# Designing a minibinder for an MMB_0454 family protein

Target, an MMB_0454 family protein from Mycoplasmatota (possibly a single domain): MNYVIVNYGLNQVYTVYKQAFIQTIKAVFSKNPNVKLENNIEIKFNSTNTNISMILSFFTIENKKDFTTIFNNLINSLKETINLLIGTEPENISLLYKGKIANKKN

Starting binder, 79 residues: NEEEEEEEEREERREELIEAVLQLLLAAQQRDKDQKNDIEVMFEVDDEELAEILEKLIKKYGGALKIIVRPKDEEEKEV

Modelled complex:
């Protein structure tokens, strides 16, 4: 079962499907010039279908910012975008750091 | 030559991963211990001995941030 059910007030209920999480996560990376997403997003749904966990692989793009700044900004963006979708932060964010990549402009 | 270039790339990746882990360890010491730890960062290293050393450092200094280091589990190095 690949969805989250969201109760938004009184009699308002809607369903967020896996693809919506994938698209919003991709948008986070597209807006962040310091990271690049590897093309493998894993979304896990909890047993009550009320939240998700995510497993992502990413690279940092060559620049002068330290890793901690880039990492914290990415985490905050991911938490915020999921909170906008389902009204709560994800249960877990797991990131696999694949290393730094250069802008290959010869 | 390809073998030399592969070795340099491997060394650069290793250095980048070590630096990232050290930066996160410094940041983890600044985090409030009362914060819920729902964030997990994983690093792959191609040297099992280095992975063990970093894992021990993470256990000692990691604090509230869950940092995982594991050996790369493929082939290039006859597992």
């Amino acid at each position: 079962m690949n969805y989250v059910i969201v109760n938004y007030g009184l009699n308002q209920v809607y369903t967020v499907y896996k693809q919506a999480f994938i698209q919003t996560i991709k948008a986070v990376f597209s807006k962040n010039p310091n990271v690049k997403l590897e093309n493998n997003i894993e979304i896990k749904f909890n047993s009550t279908n009320t939240n998700i966990s995510m497993i992502l692989s990413f690279f940092t793009i060559e620049n002068k910012k330290d890793f901690t700044t880039i990492f914290n900004n990415l985490i905050n963006s991911l938490k915020e975008t999921i909170n906008l979708l389902i009204g709560t932060e994800p249960e877990n964010i797991s990131l696999l750091y694949k290393g730094k990549i250069a802008n290959k402009k010869n | 030559n390809e073998e030399e270039e592969e070795e340099e790339e491997r060394e650069e990746r290793r250095e980048e991963l070590i630096e990232a882990v050290l930066q996160l360890l410094l940041a983890a010491q600044q985090r409030d211990k009362d914060q819920k730890n729902d964030i997990e960062v994983m690093f792959e290293v191609d040297d099992e001995e280095l992975a063990e050393i970093l894992e021990k450092l993470i256990k000692k200094y990691g604090g509230a941030l869950k940092i995982i280091v594991r050996p790369k589990d493929e082939e290039e190095k006859e597992v």

The binder's first strand pairs with the target strand running from Asn92 to Tyr97, while its first helix lies against target Phe67, Thr68, Phe71 and Tyr97. All structures and binding outcomes here are computed, not measured. Each variant is built on and compared with the reference, the best design so far.

## 1. Q23A

What happens when binder Gln23, in the first helix, shrinks to alanine?

Result: The substitution is predicted to be neutral. Contacts with target Asp66 and Phe67 go, as do side-chain hydrogen bonds to the backbone of target Phe67 and Thr68. A bond from the binder's backbone to Thr68 survives, and the side chain seems dispensable.

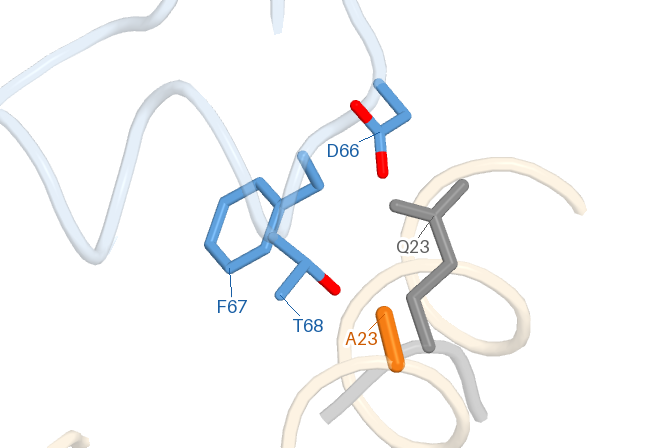
Q23A beside target Asp66, Phe67 and Thr68, with the old side chain gray, the new one orange and target residues blue. These views use one predicted model apiece and draw its polar contacts as dashes; some don't hold up in repeat predictions, and the text doesn't count them.

## 2. E16W

How does tryptophan fare in place of helix residue Glu16?

Result: Predicted affinity is essentially unchanged. Glutamate touches target Lys100 and hydrogen-bonds to its backbone, whereas tryptophan meets target Asp66 and Phe67 and bonds to Tyr97. The gains and losses may cancel.

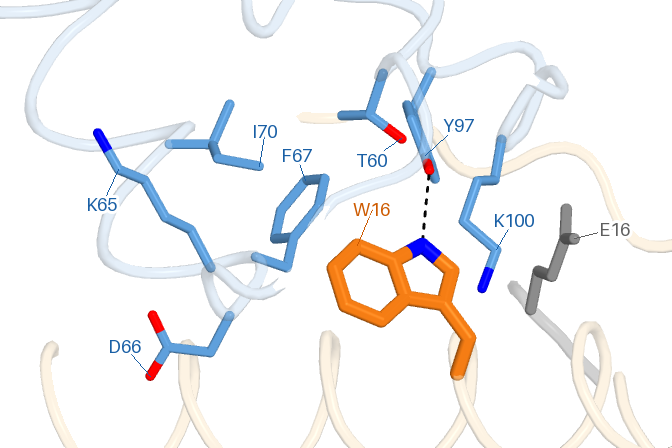
E16W with target Asp66, Phe67, Tyr97 and Lys100.

## 3. N37T

What does threonine do at Asn37, in the loop before the binder's first strand?

Result: Predicted affinity rises, and this variant becomes the reference. Asparagine has no lasting target contact. Threonine nestles among target Lys79, Pro90, Asn92 and Ile93, hydrogen-bonding to Glu89 and the Pro90 backbone, while binder Asp38 gains backbone pairing with target Glu91. A methyl group plus a hydroxyl probably suits this partly polar niche.

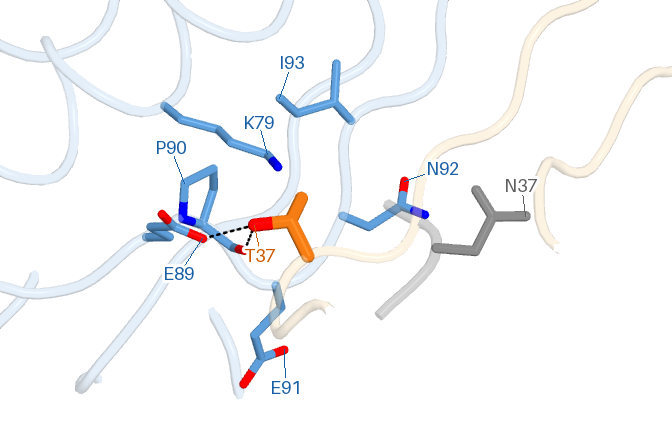
N37T, with the old binder overlaid on the new pose, among target Lys79, Glu89, Pro90, Asn92 and Ile93.

## 4. M42A

What follows from trimming strand residue Met42 to alanine?

Result: The change is predicted to be harmless. Alanine keeps the backbone hydrogen bonds to target Leu95 and Tyr97 and still touches Leu96, so the main chain probably does most of the work.

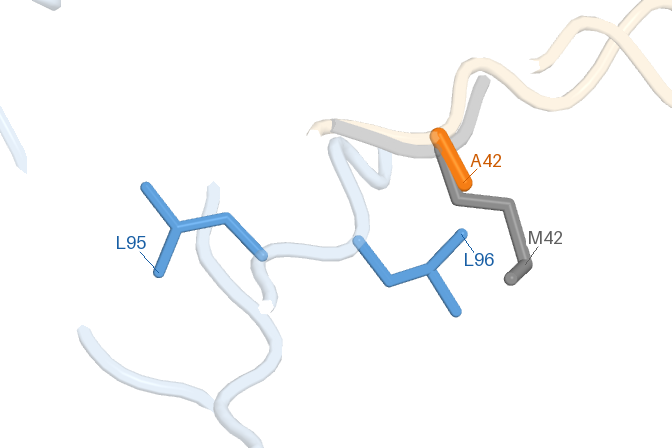
M42A beside target Leu95 and Leu96.

## 5. E44W

How does the strand respond to tryptophan at Glu44?

Result: The variant ranks level with the reference. It trades a salt bridge to target Lys98 for backbone pairing with Tyr97 and stays against Leu96. The larger surface brings no apparent net gain.

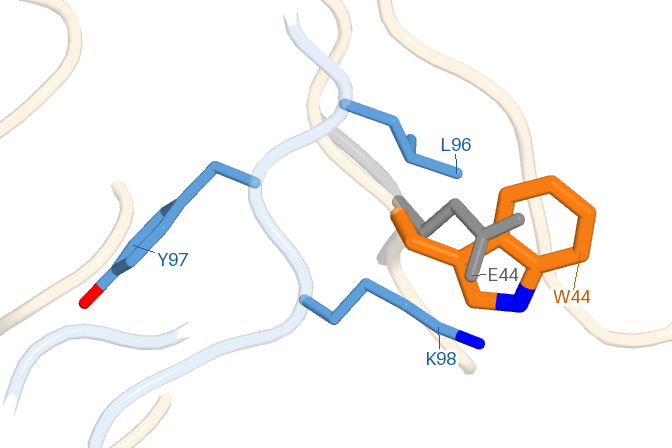
E44W with target Leu96, Tyr97 and Lys98.

## 6. E16Q

What if binder Glu16 loses its charge by becoming glutamine?

Result: Predicted affinity holds steady. In this reference, glutamate forms a salt bridge with target Lys100, while glutamine simply rests against it. Such ion pairs often add little when exposed to water.

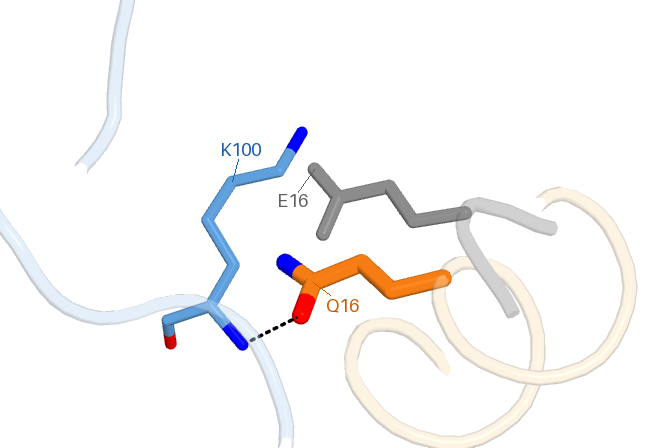
E16Q beside target Lys100.

## 7. I39K+F43W

What comes of putting lysine and tryptophan into the first strand?

Result: The variant is expected to be a much weaker binder, and it cannot be placed reliably on the target. In the reference, Ile39 touches target Ile75, and Phe43 meets target Phe67 and Tyr97. Lysine may bury a charge, or tryptophan may crowd the aromatic rings, but the two effects cannot be separated.

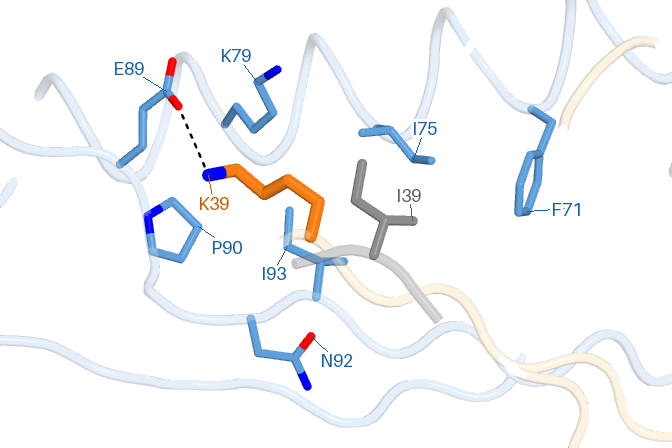
I39K with target Phe71, Ile75, Lys79 and Ile93.

## 8. Q23A+M42A

What happens when the two alanine substitutions are combined?

Result: The pair is predicted to be neutral. Ala23 gives up glutamine's hydrogen bonds and only grazes target Thr68, while Ala42 preserves the strand pairing. Neither long side chain appears essential.

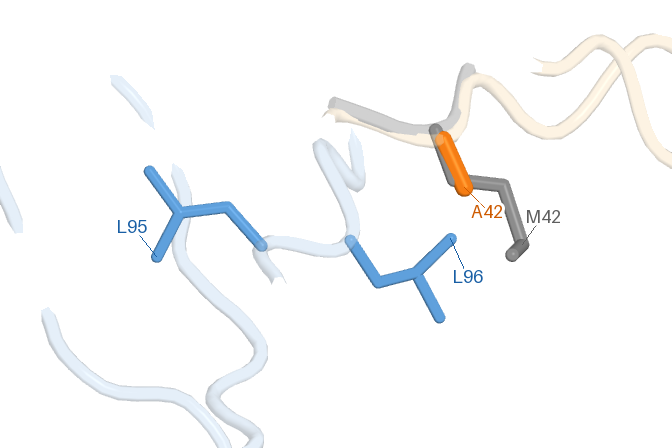
M42A in the double variant, beside target Leu95 and Leu96.

## 9. L24S+T37I

How does serine in the helix combine with isoleucine in the loop?

Result: Predicted affinity falls sharply, and no dependable binding pose emerges. Serine removes the leucine that covers target Phe67 and Phe71. Isoleucine lacks the hydroxyl with which binder Thr37 bonds to target Glu89 and Pro90. Either loss, or both, could be responsible.

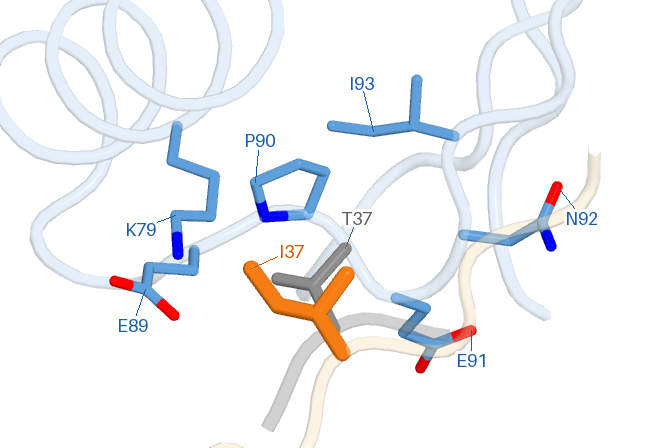
T37I with target Lys79, Glu89, Pro90, Asn92 and Ile93.

## 10. I68E

What does a negative charge do at Ile68, in the binder's second strand?

Result: The ranking hardly moves. Neither side chain makes steady contact with the target, which may explain the tolerance, although binder Leu65 loses touch with target Phe71.

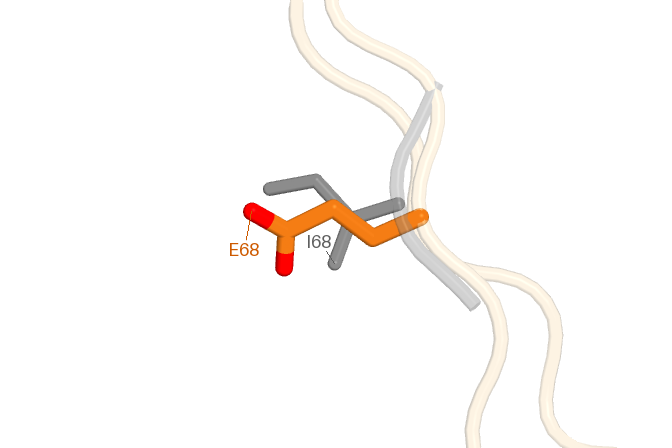
I68E, with no target residue near enough to be drawn.

## 11. R31Q

How does glutamine compare with the binder's loop residue Arg31?

Result: The substitution is predicted to be harmless. Arginine only brushes target Asn72 and Ile75, and glutamine brushes Asn72, so the position looks peripheral. Binder Ile39 gains contact with target Phe71, to no evident benefit.

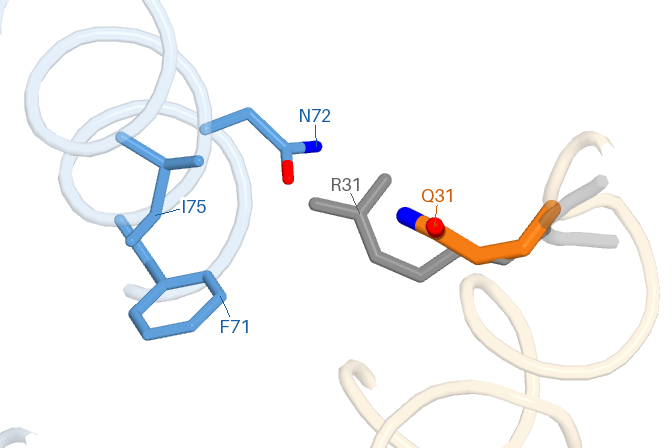
R31Q near target Phe71, Asn72 and Ile75.

## 12. F43L

What happens when leucine replaces the ring of binder Phe43?

Result: Predicted affinity stays about the same. Leucine loses target Phe67 but still lies against Tyr97, suggesting that a nonaromatic hydrophobic side chain is enough.

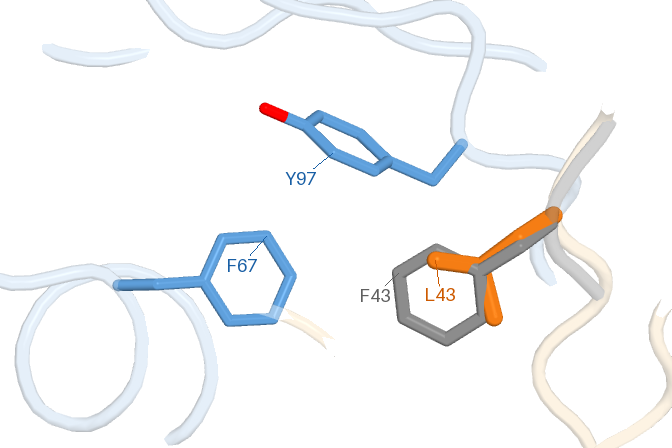
F43L with target Phe67 and Tyr97.

## 13. A27I+F43M

What is the effect of isoleucine in the helix together with methionine in the strand?

Result: This variant is expected to be a stronger binder and becomes the reference. Ala27 scarcely reaches target Thr68, whereas Ile27 fits against both Thr68 and Phe71. Met43, like leucine before it, keeps target Tyr97 and loses Phe67. Fuller hydrophobic packing at position 27 is a plausible cause, but neither substitution is tested alone.

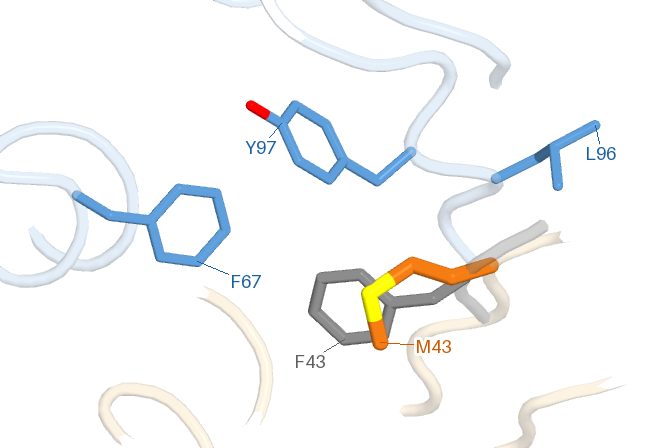
F43M with target Phe67, Leu96 and Tyr97.

## 14. E16V

How does valine fare at helix position 16?

Result: The substitution is predicted to be beneficial and is carried into the reference. Valine keeps glutamate's contact with target Lys100 and adds Tyr97. Since glutamine and tryptophan make no difference in earlier references, the gain may reflect a compact nonpolar fit more than charge removal or bulk.

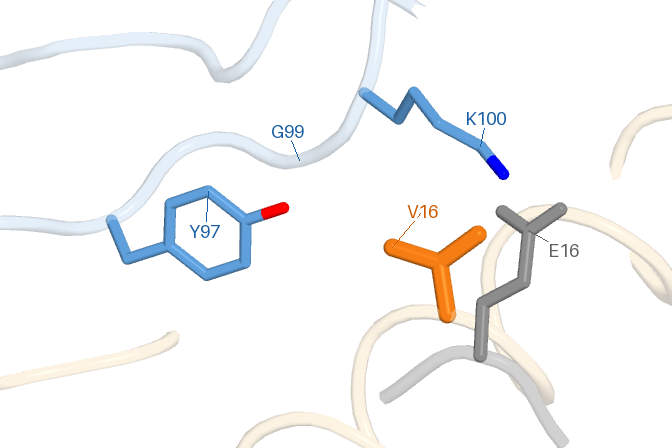
E16V with target Tyr97, Gly99 and Lys100.

## 15. Q23E

What if binder Gln23 takes on a negative charge?

Result: The change is predicted to be neutral. Glutamate retains the packing against target Phe67 and the hydrogen bonds to Phe67 and Thr68. It sits near the similarly charged target Asp66 with no apparent net cost.

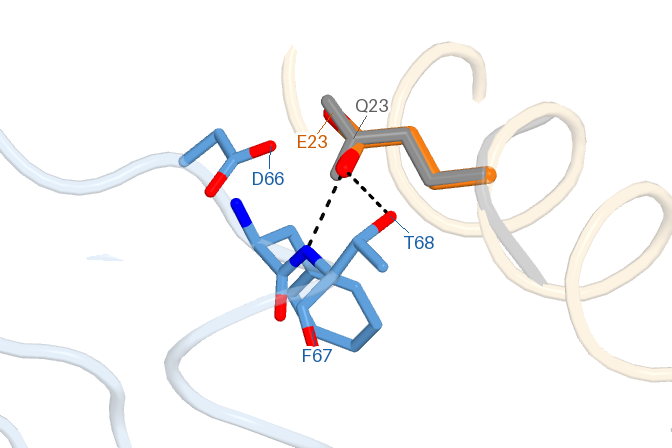
Q23E with target Asp66, Phe67 and Thr68.

## 16. E40N

What follows from shortening strand residue Glu40 to asparagine?

Result: The variant ranks alongside the reference. Asparagine keeps the backbone pairing with target Ile93 and Leu95 and still touches and hydrogen-bonds to Ser94, so the charge seems unnecessary.

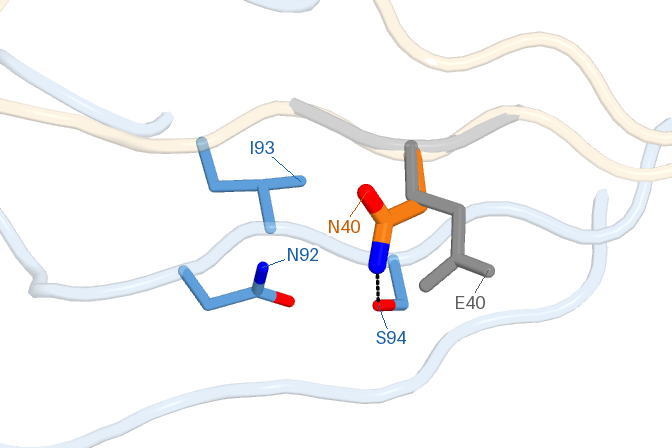
E40N with target Asn92, Ile93 and Ser94.

## 17. D38K+I39V

What happens when a charge reversal and a smaller branched residue sit side by side in the strand?

Result: Predicted affinity changes little. Lys38 loses aspartate's contacts with target Asn92 but keeps the backbone pairing with Glu91 and Ile93, and Val39 still meets target Ile75. Preserving that pairing and a hydrophobic contact may be sufficient.

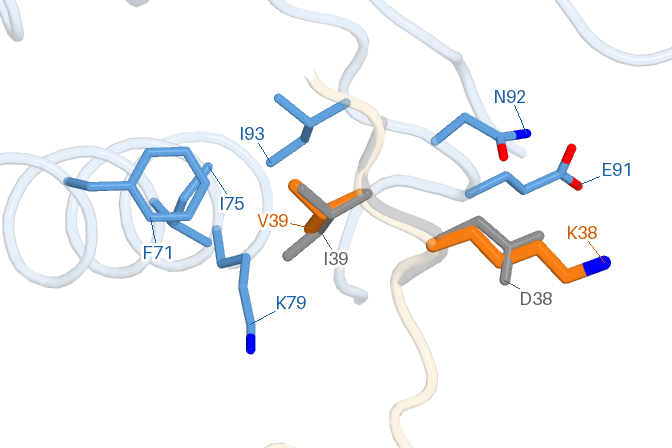
D38K+I39V with target Ile75, Lys79, Glu91, Asn92 and Ile93.

## What the predictions favor

The best design comes from variant 14 and carries E16V+A27I+N37T+F43M. It ranks far better than the starting binder, and its interface is modelled with confidence.

Final sequence: NEEEEEEEEREERREVLIEAVLQLLLIAQQRDKDQKTDIEVMMEVDDEELAEILEKLIKKYGGALKIIVRPKDEEEKEV

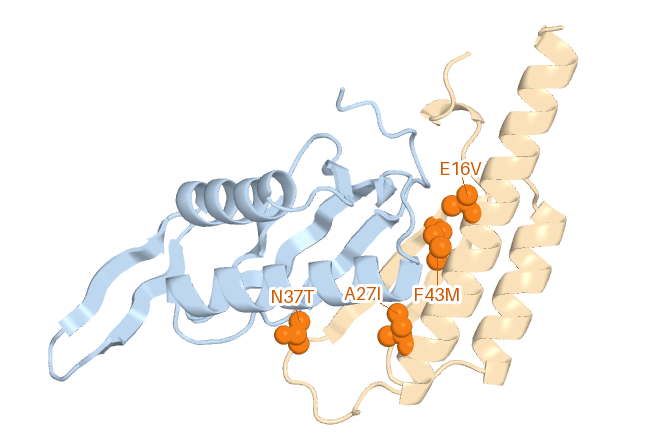
The final complex, with the target pale blue, the binder pale orange and the side chains that differ from the start as orange spheres.

The predictions favor a strand that pairs with the target backbone from Glu91 to Tyr97 through binder positions 38, 40 and 42, where the side chains tried are all tolerated. Just before that strand, they favor threonine at 37, small and able to hydrogen-bond to target Glu89 and Pro90.

Alongside, they favor hydrophobic cover for target Phe67, Phe71, Ile75 and Tyr97. Binder Leu17, Ala20, Leu24, Val41 and Leu65 contribute to it, together with compact valine at 16, isoleucine or valine at 39, and phenylalanine, leucine or methionine at 43. Isoleucine at 27 is favored in combination with Met43. Binder positions 23, 31, 44 and 68 look permissive.

The combinations to avoid are I39K+F43W and L24S+T37I, both predicted to be strongly deleterious. Although neither pair is tested separately, they caution against charge, polarity or excess bulk in the hydrophobic patch, and against losing the hydroxyl at 37.